The target is the bacterial ribonuclease VapC: MYLVDTDVISEARKGADGNAGVQSFFAQAARSQAQLYLSAITIGELRQGVERIRHRGDRMQAQRLERWLLRLTVAYADRILPLDEETAQVWGRLRVPNPENPLEKQIAATALIHELTVVTRNVDHLAPTGVRVVNPFT

The starting nanobody, numbered sequentially along its chain: QVQLVESGGGLVQAGGSLRLSCAASGFSISGLVIYWYRQAPGKEREWVAAIFFFINKREYADSVKGRFTISRDNAKNTVYLQMNSLKPEDTAVYYCYVLYPPEYWGQGTQVTVSA

The two are predicted to dock like this:
Amino acid sequence: MYLVDTDVISEARKGADGNAGVQSFFAQAARSQAQLYLSAITIGELRQGVERIRHRGDRMQAQRLERWLLRLTVAYADRILPLDEETAQVWGRLRVPNPENPLEKQIAATALIHELTVVTRNVDHLAPTGVRVVNPFT
Amino acid sequence: QVQLVESGGGLVQAGGSLRLSCAASGFSISGLVIYWYRQAPGKEREWVAAIFFFINKREYADSVKGRFTISRDNAKNTVYLQMNSLKPEDTAVYYCYVLYPPEYWGQGTQVTVSA
């Protein structure tokens, strides 16, 4: 079972123009009926991306991405994992002694609690947490 | 190869019925949300119906409620759209769609409803 990080979700949206390893990961996951989860943090990062594009004045692109984000949240409504109290406790432990990369460590805390493998490009940021990580961009 | 292929479209008189099929290959429809969309000439693509496998839920656009029924056959890896009491305004190309998070669209099947 996988927790899919923001960079992988964004790459998946590119379809055939996206990274071949990411395409292969999703094709294999689909064939094996792998369960995919998202963090609420990932939803927040995707929303930030939409709002950044809107702020720059590209309203048509922002609307396209917003409609895509809404479809994603509907499709994954029962598989978006919150940062609840238990996860927040793990997240606090992960930031000592090194407080760096707090958002990545929220993703790692979520994955540790739910026994998920994180799918991301950012292996080095997660390596100290002990979470299992797959980089499909390889 | 992940692929969606629609079939079952055609020409039908108003009040008639058609059943559309969306056959999936290269992935299982189990655990996914499968959508039907349609696009009439000169209009934007619009949502028609969805089937939520994991919560066993079906949703419909207001314009088709009571007339259309979405269903699935997991053994055939296929989703169906039963369209009854068809009207000329139902004329469109019908597409199936899945978000996994990659987006997959079928090629579409034409439905034409004559007066």

All structures and binding effects here were computed, not measured.

## Mutant 1: Y97G, P102H

Variant Y97G/P102H behaved as a severely compromised binder in the prediction and could not be placed reliably. Binder Y97 had packed against and hydrogen-bonded to target R71, while P102 rested on target A12 and F26. Removing the aromatic ring or putting a polar one on that hydrophobic patch could each have hurt.

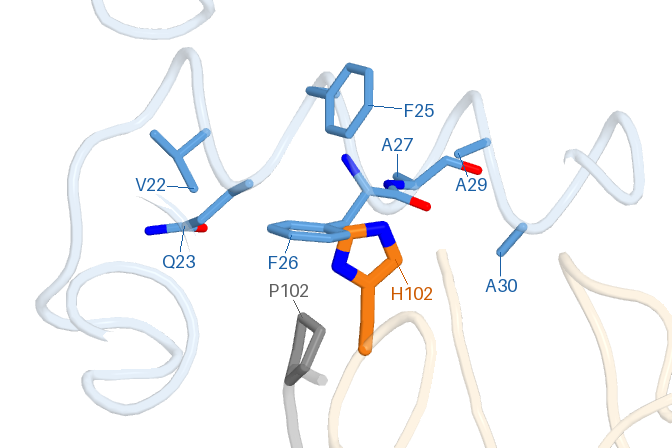
P102H overlaid on the earlier pose, with the old side chain gray, the new one orange, and target residues including Q23 and F26 blue. The close-ups each come from a single predicted structure, whose polar contacts are dashed; the text goes by what most predictions agree on, which may be fewer bonds.

## Mutant 2: S30D, P101K

The S30D/P101K variant was predicted to bind far more weakly than the current lead, still the starting design. No dependable pose emerged. Binder S30 had only grazed target Q33, but P101 sat against target I9, F26, L72 and Y76, a greasy site that probably disfavored charged lysine.

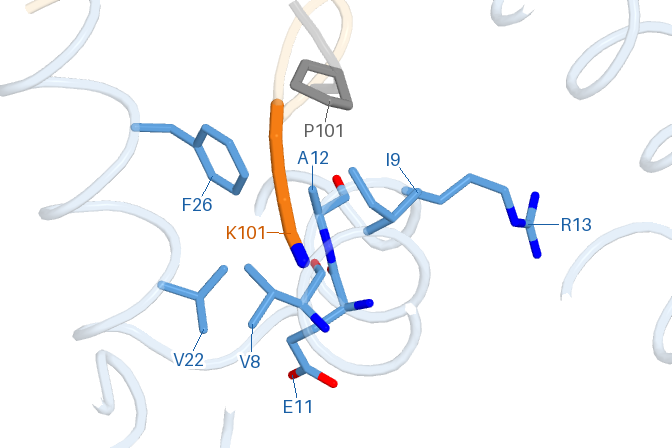
P101K overlaid on the earlier pose, near target I9, A12 and F26.

## Mutant 3: S30K, L99V

The computed verdict on S30K/L99V was reduced binding, with the pose left uncertain. Binder L99, in CDR3, had lain against target R71 and L72. The shorter valine may have underfilled that space, though the new lysine near target Q33 could also have contributed.

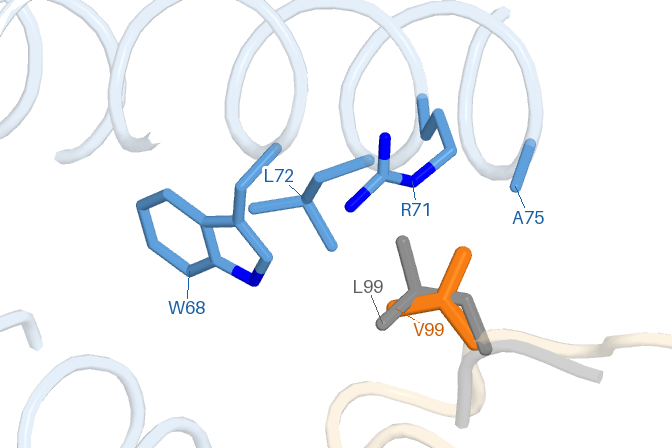
L99V with target W68, R71, L72 and A75.

## Mutant 4: F52V, Y100M

F52V/Y100M left predicted affinity about as it was, and neither substitution was kept. Binder position 52 lost its contact with target V74. Binder Y100 had packed against target A29, A30 and L36 and made backbone hydrogen bonds there, whereas methionine retained only the A30 packing. Binder G31 also lost its hydrogen bond to target R79. The contacts did not explain why these losses cost so little.

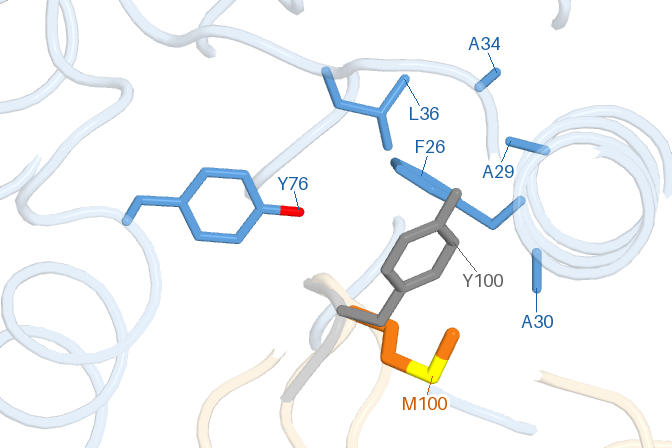
Y100M with target A29, A30 and L36.

## Mutant 5: G31N, L99I

Carrying G31N/L99I, the binder was expected to attach more firmly, and it became the current lead. Binder N31 preserved the backbone hydrogen bond to target R79. I99 kept target L72 and traded R71 for W68, perhaps a better hydrophobic match. Elsewhere, binder Y35 gained a hydrogen bond to the target R71 backbone and E44 a salt bridge to target R67, while Y100 lost its bond to target A30. Neither substitution could be credited alone.

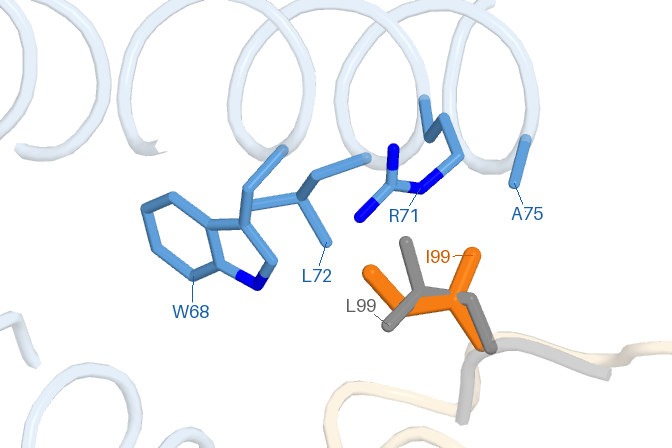
L99I with target W68, R71, L72 and A75.

## Mutant 6: I99K, Y100W

Variant I99K/Y100W was modelled as a much poorer binder than the current lead, without a trustworthy pose. Lysine introduced charge where isoleucine had met target W68 and L72. Tryptophan added bulk and removed the hydroxyl suited to bonding with the backbone of target A29 and A34. Either might have disrupted the CDR3 fit.

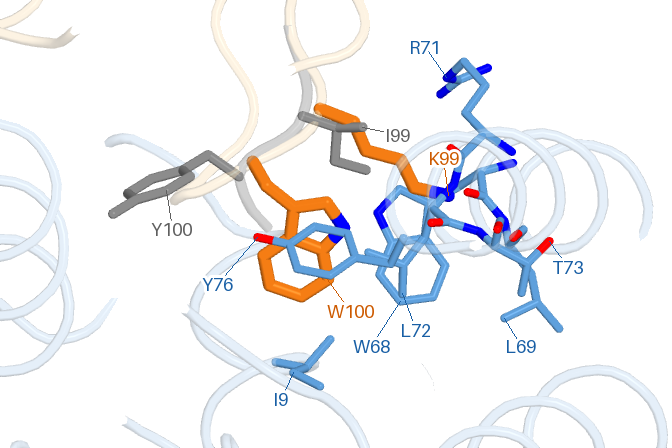
I99K and Y100W overlaid on the earlier pose, near target W68, L72 and Y76.

## Mutant 7: F54L, E103D

The F54L/E103D variant was a weaker predicted binder than the current lead. Binder F54 had covered target D78 and R79, but leucine only brushed R79. Binder E103 had leaned on target W68 and formed a salt bridge with R71. Aspartate hardly reached either, suggesting that length mattered as well as charge.

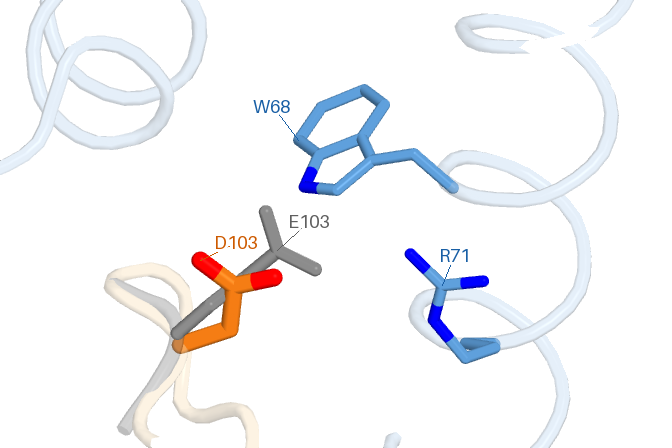
E103D with target W68 and R71.

## Mutant 8: F27V, K57R

The predicted verdict on F27V/K57R was improved binding, so both joined the current lead. Binder V27 touched target A30 just as phenylalanine had, and position 57 had no persistent target contact before or after. The benefit may have been indirect: binder F53 now packed against target R79, and Y100 gained target F26 and recovered its hydrogen bond to the A30 backbone.

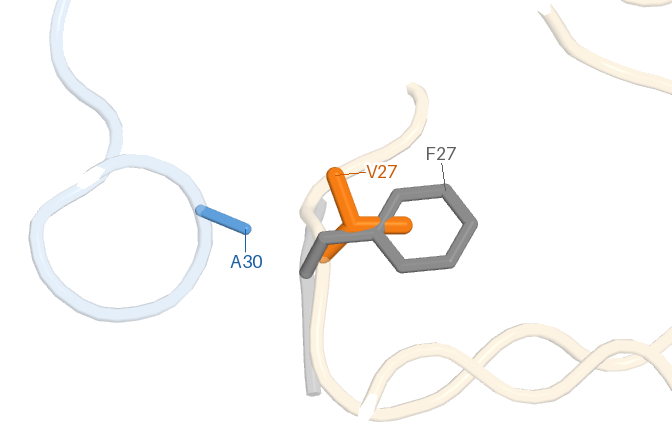
F27V with target A30.

## Mutant 9: V33H, F52Q

V33H/F52Q sharply weakened computed affinity. Binder position 33 left target A75 to pack against and hydrogen-bond with R79, and Q52 lost target V74. Binder N31 switched its bond from target R79 to Q33, and binder Y35 lost its bonds to the target backbone. Since losing V74 had been tolerated in mutant 4, replacing the small hydrophobic valine seemed the likelier problem.

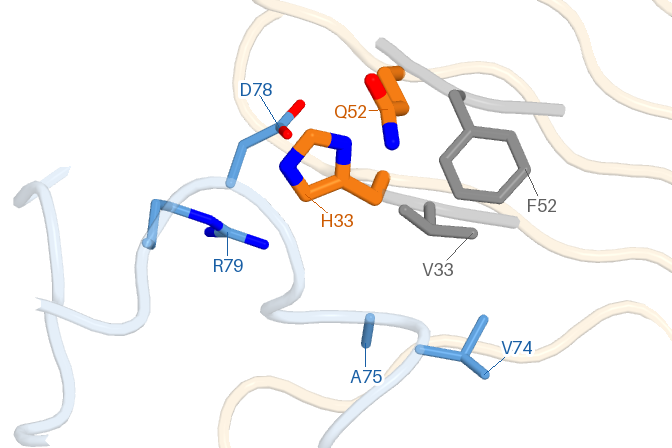
V33H and F52Q with target V74, A75, D78 and R79.

## Mutant 10: N31D, Y97H

Carrying N31D/Y97H, the binder was predicted to hold on far less firmly. Binder D31 maintained the backbone hydrogen bond to target R79, but H97 scarcely met target R71, and I99 slipped off target W68. Histidine was plausibly too short to replace tyrosine, although the added negative charge could not be cleared of blame.

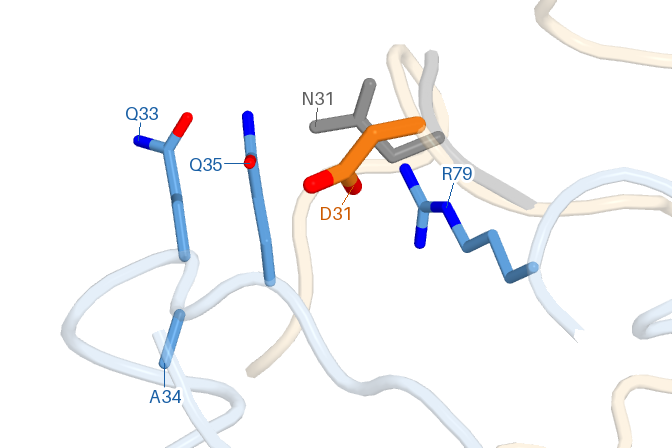
N31D with target Q33, A34, Q35 and R79.

## Mutant 11: F53I, E103V

Variant F53I/E103V behaved as a badly compromised binder in the calculation, which found no convincing placement. Binder F53 had lain against target R79, and E103 had engaged target W68 and R71. Valine cannot form a salt bridge and isoleucine offers arginine no flat aromatic face, so both may have contributed.

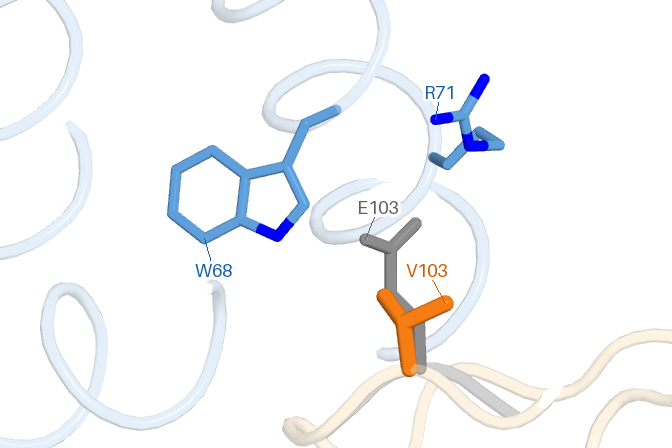
E103V with target W68 and R71.

## Mutant 12: Y100T, P101D

The Y100T/P101D variant was computed to be far weaker than the current lead, with its pose unresolved. Binder Y100 had spanned target F26, A29, A30 and L36 and bonded to nearby backbone, probably beyond threonine's reach. Aspartate brought charge to proline's site on target I9, F26 and L72. Together with P101K, this suggested that neither charge suited that patch.

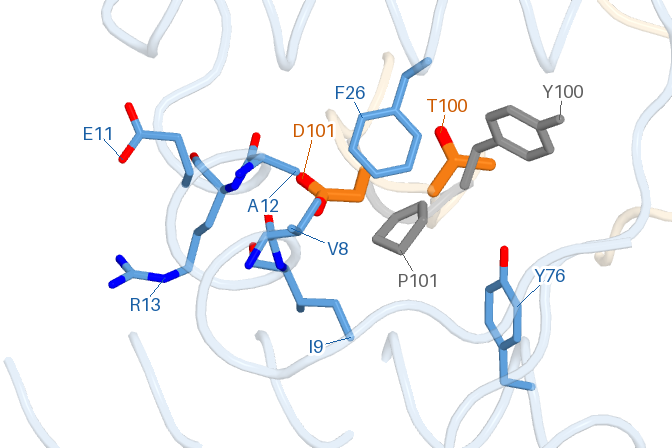
Y100T and P101D overlaid on the earlier pose, near target I9, F26 and Y76.

## Mutant 13: F54V, Y97W

The modelled verdict on F54V/Y97W was greatly reduced binding. Binder V54 only skimmed target D78, where phenylalanine had packed, and W97 stayed against target R71 without the hydrogen bond. Binder Y35, F52 and I99 also lost contacts, so the larger ring, the smaller residue at 54, or both may have shifted the interface.

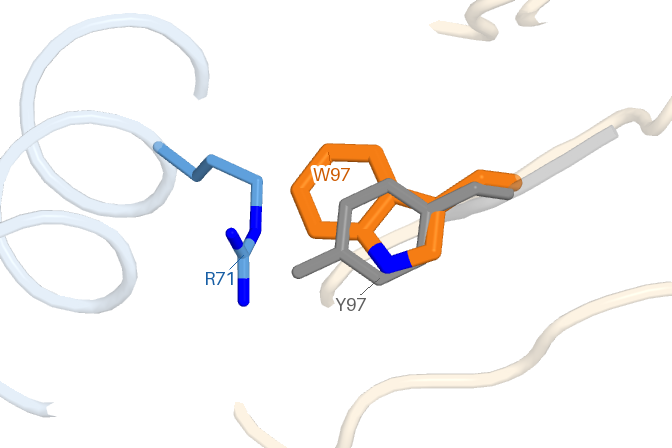
Y97W with target R71.

## Mutant 14: Y100L, P102V

Y100L/P102V cut predicted affinity steeply. Binder V102 retained proline's contacts with target A12 and F26. L100, however, lost tyrosine's hydrogen bonds and only grazed target F26, A30, L36 and Y76, while binder F53 left target R79. That pointed tentatively to leucine fitting poorly, since methionine had been tolerated without those bonds in mutant 4.

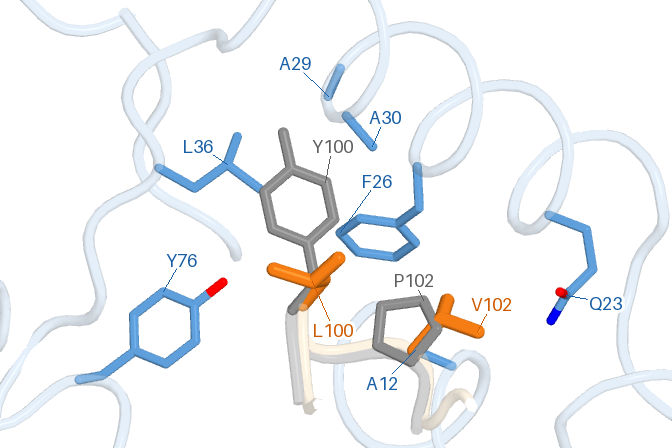
Y100L and P102V with target A12, F26, A30 and L36.

## Mutant 15: Y35M, P102I

Carrying Y35M/P102I, the binder was expected to attach more firmly, and it became the current lead. Binder M35 gave up tyrosine's hydrogen bonds to the target backbone but packed against target A75 as well as V74. I102 kept target A12 and F26 and added Q23. Binder I99 exchanged target W68 for packing and a backbone hydrogen bond with Y76. Better nonpolar fit may have outweighed the losses, which included binder Y97's hydrogen bond to target R71.

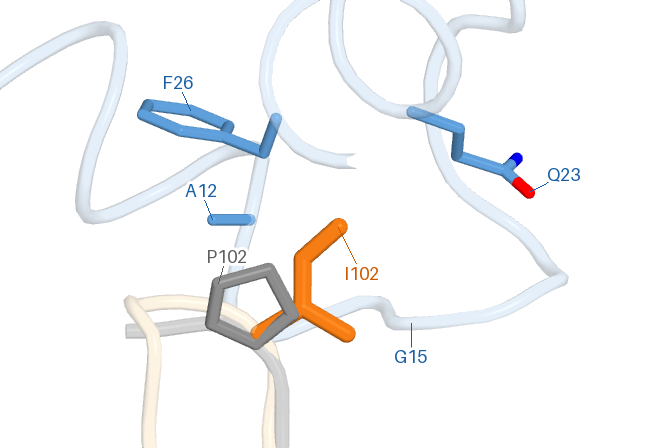
P102I with target A12, G15, Q23 and F26.

## What the predictions favored

The best design was mutant 15, which combined F27V, G31N, Y35M, K57R, L99I and P102I and was predicted to bind far better than the start: QVQLVESGGGLVQAGGSLRLSCAASGVSISNLVIMWYRQAPGKEREWVAAIFFFINRREYADSVKGRFTISRDNAKNTVYLQMNSLKPEDTAVYYCYVIYPIEYWGQGTQVTVSA

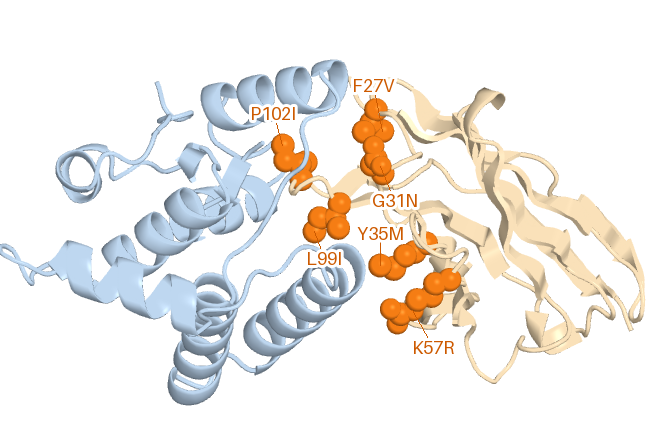
The final complex, with the target pale blue, the binder pale orange and side chains that differ from the start as orange spheres.

The predictions favored a largely hydrophobic CDR3 laid across the target's helices: I99 on target L72 and Y76, Y100 on target A29, A30 and L36 with hydrogen bonds to nearby backbone, P101 on target I9, A12 and F26, and I102 on target A12, Q23 and F26. Beside that stretch, target R71 was best served by the ring of binder Y97, whose hydrogen bond appeared dispensable, and by the long acidic side chain of E103.

Around this core, they favored nonpolar binder V33 and M35 at target V74 and A75, aromatic F53 and F54 against target R79 and D78, and a backbone hydrogen bond from binder position 31 to target R79.

Because substitutions came in pairs, single-position lessons remained inferences. With that caveat, the predictions argued against charge at binder positions 99 and 101, a larger polar residue at 33, smaller aliphatic residues at 53 and 54, replacing Y97, and shortening or neutralizing E103. At position 100, only methionine stood in for tyrosine without a predicted loss.